# Shaping a nanobody against a Marinobacter nitrate reductase

The starting design is a 125-residue nanobody with no reliably predicted position on its target, nitrate reductase from Marinobacter sp. BSs20148 (possibly just one domain of it).

Starting design: QVQLVESGGGSVQAGGSLRLSCAASGNTFRLQLMGWFRQGPGKEREGVASIVPKGGITYYTDSVKGRFTISQDNAKNTIYLQMNSLKPEDTAMYFCAGAGSLGADLLRESYYNYWGRGTQVTVSS

Target: MFQSFRKSTNELQAIERVIDWTKARFKLPTKATVMVAEINCQVPGCPPLETIIAFWSDAEIRYRIKLFKPVVDVTEDDLPISWLLPTLVDENDLFCDCC

Predicted starting complex, target first:
Amino acid sequence: MFQSFRKSTNELQAIERVIDWTKARFKLPTKATVMVAEINCQVPGCPPLETIIAFWSDAEIRYRIKLFKPVVDVTEDDLPISWLLPTLVDENDLFCDCC
Amino acid sequence: QVQLVESGGGSVQAGGSLRLSCAASGNTFRLQLMGWFRQGPGKEREGVASIVPKGGITYYTDSVKGRFTISQDNAKNTIYLQMNSLKPEDTAMYFCAGAGSLGADLLRESYYNYWGRGTQVTVSS
């Protein structure tokens, strides 16, 4: 079956933590959309699993955080300090390239 | 991977200036944060200055504010540390460091994944 493609309970709990931390760090509304995805990377020199956090502001500006670790290893301190938000704008780098 | 190579260290009299360089090569697109750390004799390594290449945002430890300036040349994948008004207390091995994420503290050593070998700076009185 496809169990290797499904997230474990531990991974789902980690995703929920990261969503909550992201909303708190950047003071997002409770209904804000925050997406957390773990991607595989096979590019040499890159870690095999990376975590992508994408979220939108009320002005429909898309932000992206890339963490070079599996979602279960993400800590609250991995999230950028709040005043760095302008550096997180997701512009022409819309490709889903790892690393 | 990413390789970081420092240069520009040396000996100088108190009140003098030095400019350190750190050239990055390899998968440099991974570098979202770069910085300088130093380790003085018998001391733990401490953060000095950092720069977020996207946007050019800089951050400094209090003891160097107004004397040191971190800067970048994105065309050369290089950052610099201009050190003015040097004091004997600035004597240390200076390390260039890079990180793949920004984190909550721009000078926390544990957030940096890539390290150079260091360059010695000696300030004599």

All structures and outcomes here come from computational prediction, not measurement. Residues are numbered sequentially along each chain, not by an antibody scheme, and substitutions are always in the binder.

## The CDR3 loop

G103V puts a branched side chain on a CDR3 glycine whose contacts are unknown. Following G103V, the complex shows impaired predicted binding. The binder's position remains uncertain, so contacts cannot explain why.

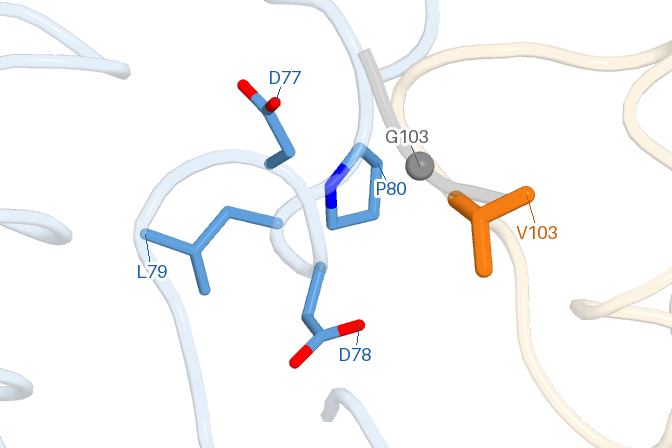
G103V, with the old residue in gray, the new one in orange and target D77, D78, L79 and P80 in blue. Dashes in these pictures mark polar contacts in a single prediction; the text follows the consensus of the predictions, so the two can differ.

L106W replaces a leucine, also without assignable contacts, with a bulky aromatic. Here's what it does to this binder: it lowers predicted affinity. Again there is no trustworthy interface to interpret.

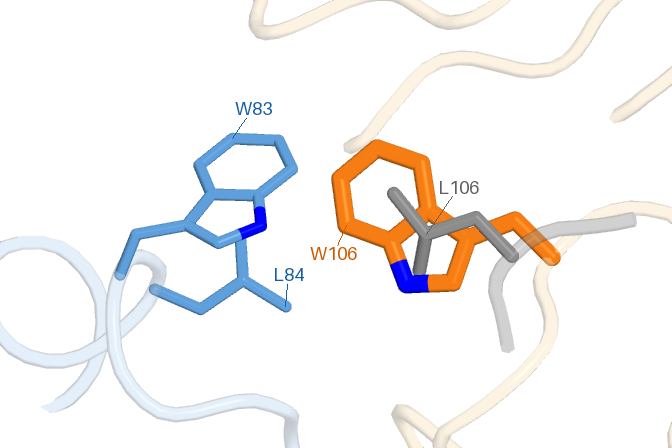
L106W beside target W83 and L84.

G100L gives another unplaced glycine a hydrophobic side chain. This variant is predicted to bind far more avidly than the starting design and becomes the running best. The binder now settles into place, with L100 against target F68 and C99. Covering that nonpolar patch probably anchors the loop, and losing a glycine may also stiffen it.

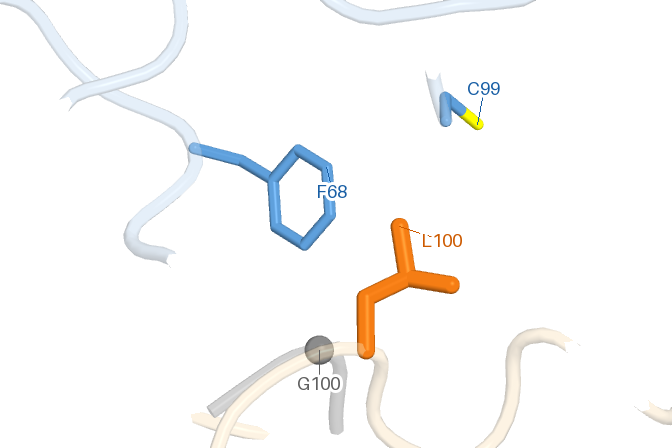
G100L with target F68 and C99.

## Backbone and side-chain contacts along CDR3

A104T alters an alanine that touches target D77 and makes backbone-to-backbone hydrogen bonds with target D77 and L79. The change seems to hurt predicted binding. Threonine keeps the D77 contacts but loses the L79 bond, perhaps because branching at the beta carbon, right beside the main chain, disturbs the pairing.

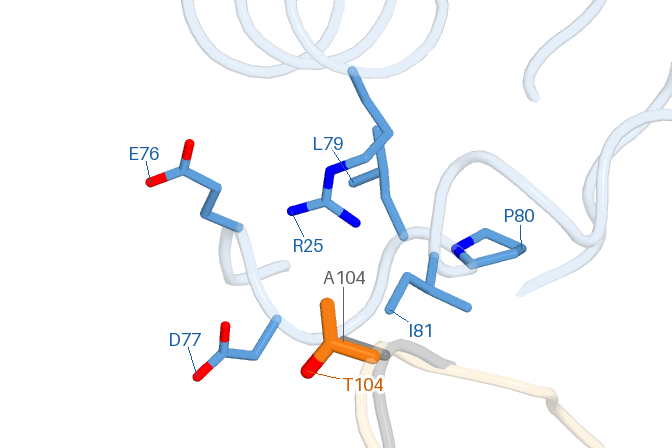
A104T among target R25, D77, L79 and I81.

K54F+L100K+L102M+Y111L spans CDR2 and CDR3. K54 touches target T87 and hydrogen-bonds to the backbone of T87 and V89. L100 meets target F68 and C99, L102 rests on target P80 and L84, and Y111 bonds to the backbone of target D77. Following these substitutions, the modelled complex shows greatly impaired binding.

F54 loses the hydrogen bonds, K100 keeps only target F68, and L111 has no stable partner. M102 retains leucine's contacts, and binder R108 now leans on target D77. Lost bonds and a charge on a nonpolar patch are plausible costs, but no single substitution can be blamed.

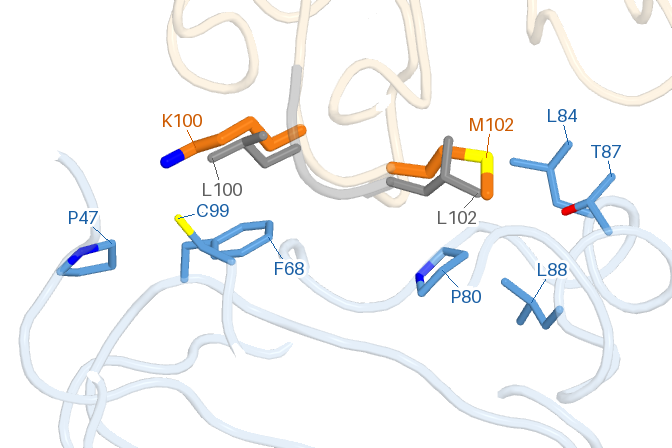
L102M and L100K with target P47, F68, P80, L84 and C99.

G103S adds a small polar side chain where glycine's backbone bonds to that of target I81. Here's what G103S does: it sharply raises predicted affinity, and it joins G100L in the running best. The I81 bond persists, while binder Y111 now touches and hydrogen-bonds to target D78. Serine gains no partner itself, so it may act by steadying the loop.

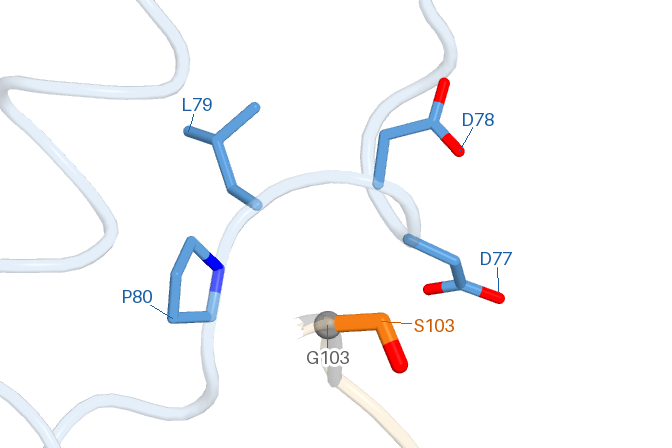
G103S beside target D77, D78, L79 and P80.

L102F enlarges the leucine lying on target P80 and L84. This variant is expected to bind far less avidly than the running best. The ring also reaches target L88, and binder S101 and S103 gain contacts with target F68 and D78, respectively. However, binder K54, S101 and Y111 lose their hydrogen bonds to the target backbone at T87, K66 and D77. Accommodating the ring apparently shifts the surrounding interface.

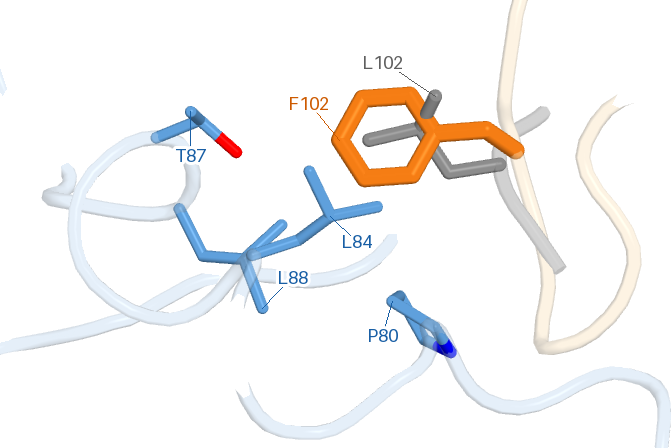
L102F with target P80, L84, T87 and L88.

A104L extends the alanine paired with target D77 and L79. The change seems to do little to predicted binding, so alanine stays. Leucine preserves the backbone bonds and reaches target I81, while binder Y111 gains packing against target D77 and loses its D78 hydrogen bond. Leucine branches farther from the backbone than threonine, which may explain why it is tolerated.

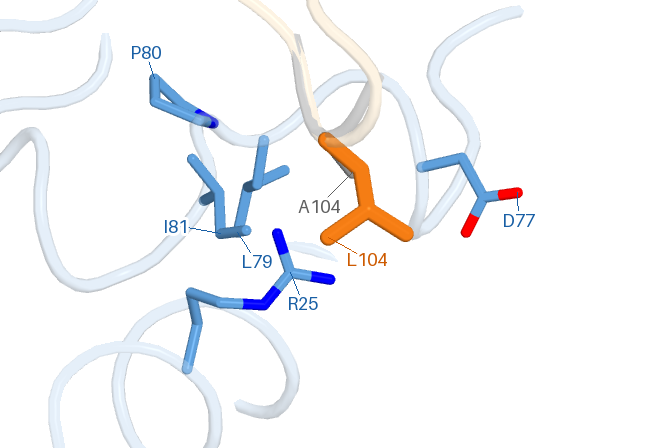
A104L among target R25, D77, L79 and I81.

## Across the three binding loops

R30I replaces a CDR1 arginine that touches target C99 and bonds to the backbone of C98 and C99. Following R30I, predicted binding is essentially unchanged, and the running best stands. Isoleucine keeps the C99 contact without the bonds, and binder I57 picks up target T87. Those bonds to the target's tail probably contribute little.

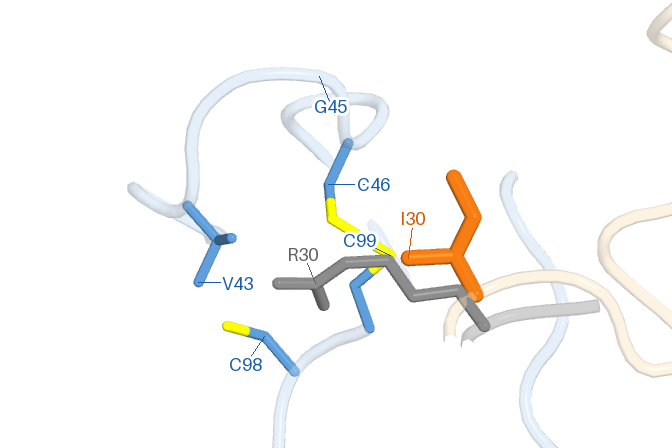
R30I near target V43, G45, C46, C98 and C99.

S103T adds a methyl group to the serine paired with target I81. Here's its effect on this binder: computed affinity falls. Threonine keeps that bond and touches target D78, but binder Y111 loses its D78 contacts and binder R108 its salt bridge to target D77. Together with the earlier valine, this suggests that beta branching fits poorly here.

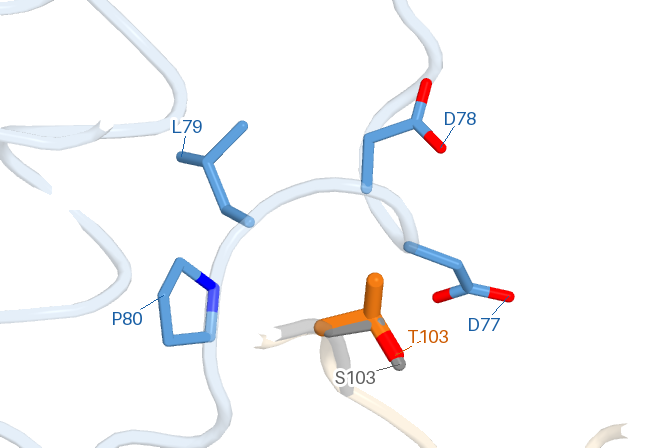
S103T beside target D77, D78, L79 and P80.

F29N+R30I+I57Y+A104M involves all three loops. F29 has no stable target partner, R30 holds target C98 and C99, I57 lies on target W83 and L84, and A104 pairs with target D77 and L79. The variant is predicted to bind more avidly than the running best, and all four substitutions carry forward.

N29 remains unengaged and I30 touches target C99. Y57 adds target T87, while M104 keeps the backbone bonds and adds target R25 and I81. Binder V52 gains target L84, although binder Y59 leaves W83. Broader packing at 57 and 104 may explain the gain, but neither substitution is tested alone.

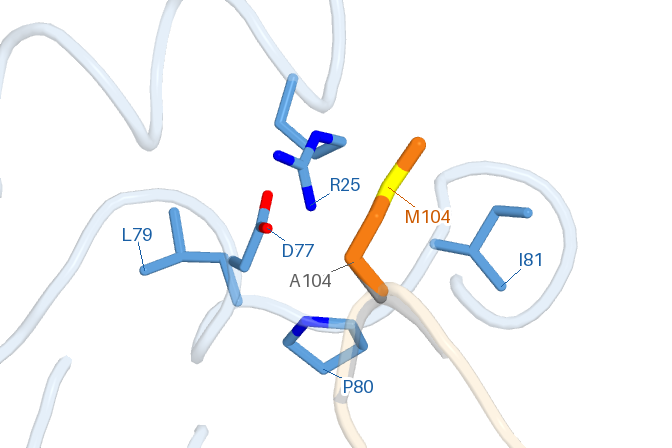
A104M among target R25, D77, L79 and I81.

## The target's hydrophobic and acidic patches

L106I reshapes the leucine resting on target W83 and L84. The change seems to leave predicted binding where it was and is not kept. Isoleucine holds the same partners, while binder Y57 and Y59 pick up target P86 and W83, respectively. Either aliphatic shape appears to suit this surface.

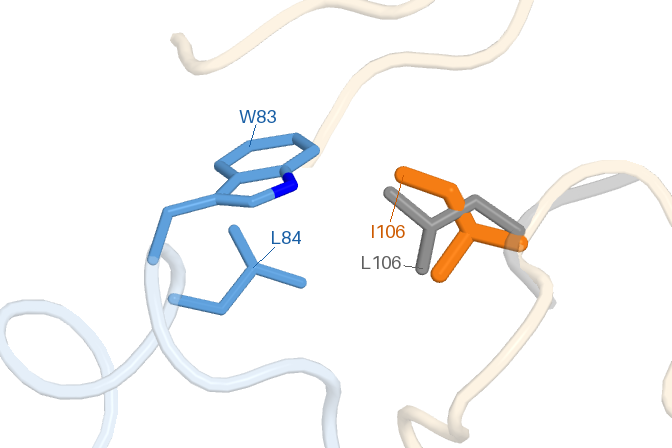
L106I beside target W83 and L84.

S101N+L102N+R108M+Y111R rewrites much of CDR3. S101 bonds to the backbone of target K66, L102 covers target P80 and L84, R108 forms a salt bridge with target D77, and Y111 bonds to target D77 and D78. Following these substitutions, the complex shows severely impaired predicted binding.

N101 shifts to target L67 and F68, while binder Q32 takes over the K66 bond and binder Y57 touches target P86. N102 loses target L84, and M108 disengages. R111 forms a salt bridge with target D78 but sits near the positive target K69. That repulsion and a polar amide on a hydrophobic patch could both contribute, though their effects cannot be separated.

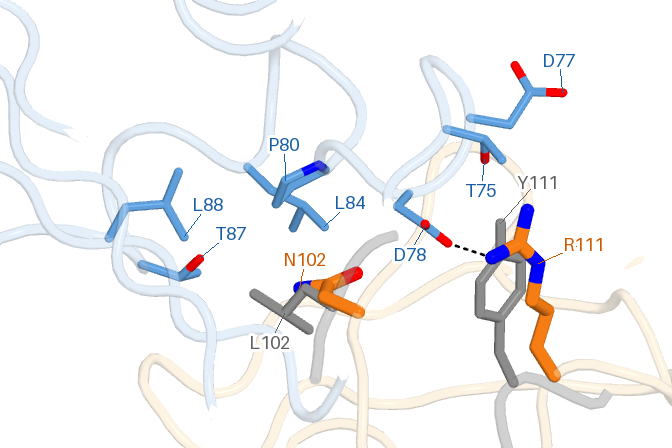
L102N and Y111R with target D77, D78, P80 and L84.

R108L removes the charge paired with target D77. This variant is expected to bind about as well as the running best, which keeps arginine. Leucine finds no lasting contact, and binder Y59 regains target W83. The salt bridge appears dispensable, perhaps because water competes for both charges.

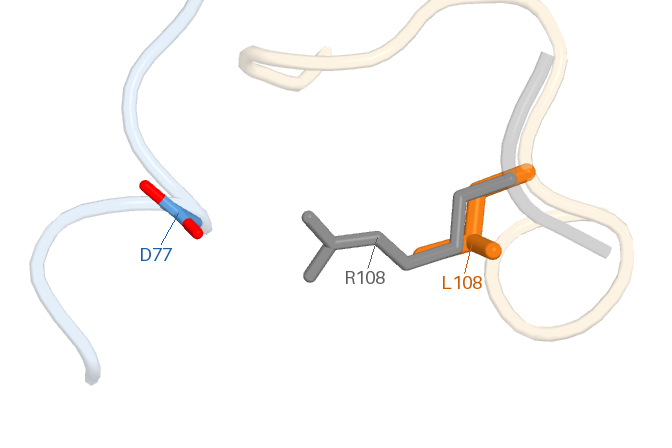
R108L near target D77.

L102Y puts a phenol ring where leucine meets target P80 and L84. The change seems to hurt predicted binding badly. Tyrosine adds target L88 and a hydrogen bond to T87, and binder S103 touches target D78. Yet binder V52 loses target T87, and S101 loses its bond to target K66. As with phenylalanine, the ring probably wins local contacts at the expense of overall fit.

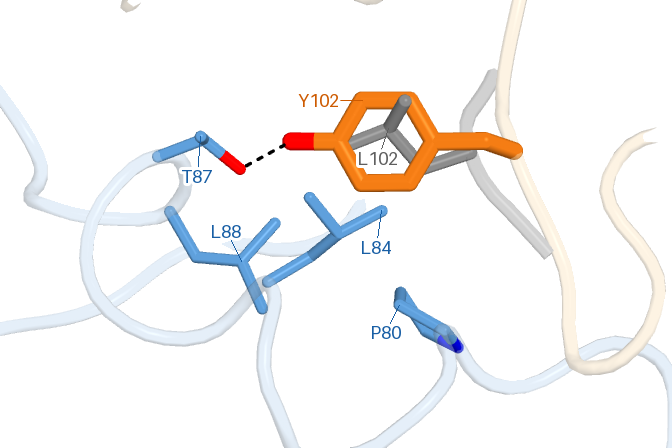
L102Y with target P80, L84, T87 and L88.

M104Y replaces a methionine that lies against target R25, D77 and I81 and bonds to the backbone of D77 and L79. Here's what it does: it keeps predicted affinity about the same, so methionine stays. Tyrosine preserves these contacts, and binder K54 gains a salt bridge to target E91. This position appears to have room for a ring.

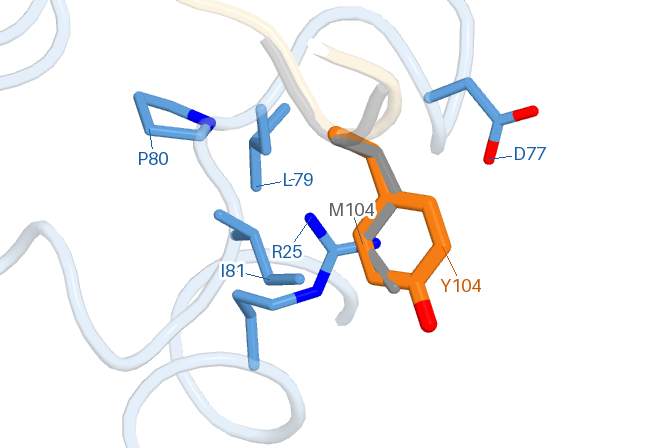
M104Y among target R25, D77, L79 and I81.

## The CDR1 loop

N27T changes an asparagine with no persistent target contact. Following N27T, the complex shows essentially unchanged predicted binding, and asparagine is retained. Threonine finds no partner either, which likely explains the indifference.

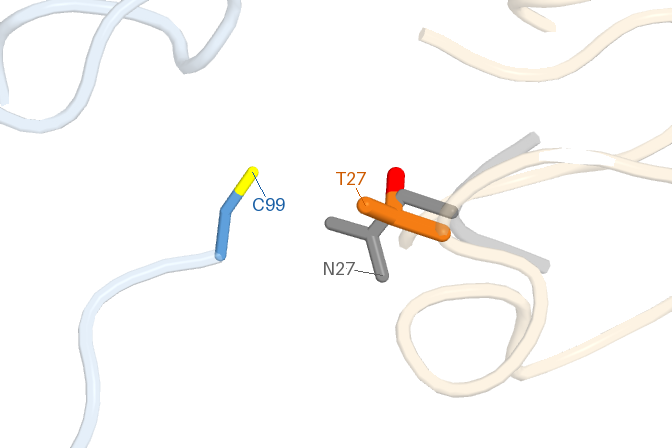
N27T shown with target C99.

## The whole interface

The best design carries F29N+R30I+I57Y+G100L+G103S+A104M. It has a confidently modelled interface and is predicted to bind far better than the start.

Final design: QVQLVESGGGSVQAGGSLRLSCAASGNTNILQLMGWFRQGPGKEREGVASIVPKGGYTYYTDSVKGRFTISQDNAKNTIYLQMNSLKPEDTAMYFCAGALSLSMDLLRESYYNYWGRGTQVTVSS

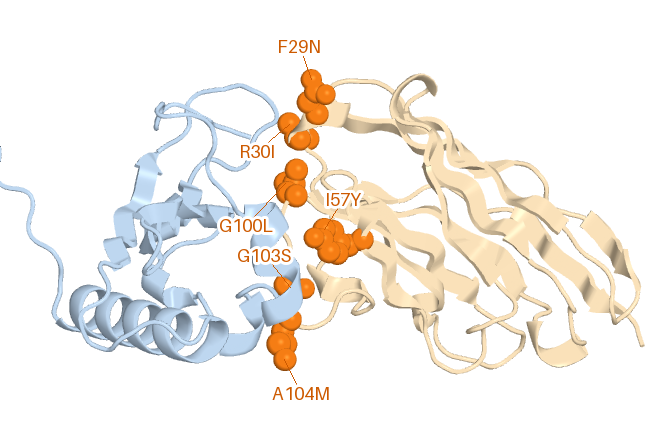
The final complex, with the target in pale blue, the binder in pale orange and side chains that differ from the start as orange spheres.

The predictions favor a CDR3 whose backbone pairs with target D77, L79 and I81, flanked by well-fitted hydrophobic side chains. The clearest preferences are leucine at binder position 100, against target P47 and F68; a small, unbranched serine at 103; and leucine at 102, against target P80 and L84. Binder position 104 accepts long or aromatic side chains, and 106 takes leucine or isoleucine.

Around this core, the favored design places binder V52 and Y57 on the target's W83–T87 stretch and keeps the hydrogen bonds of binder K54 and Y111, though none of these is tested alone. The arginines at 30 and 108 appear optional. The predictions argue against aromatic rings at 102, beta branching at 103 or 104 and, more tentatively, charged or polar residues at 100 and 102. Extra contacts are a poor trade when they disturb the hydrogen bonds to the target's backbone.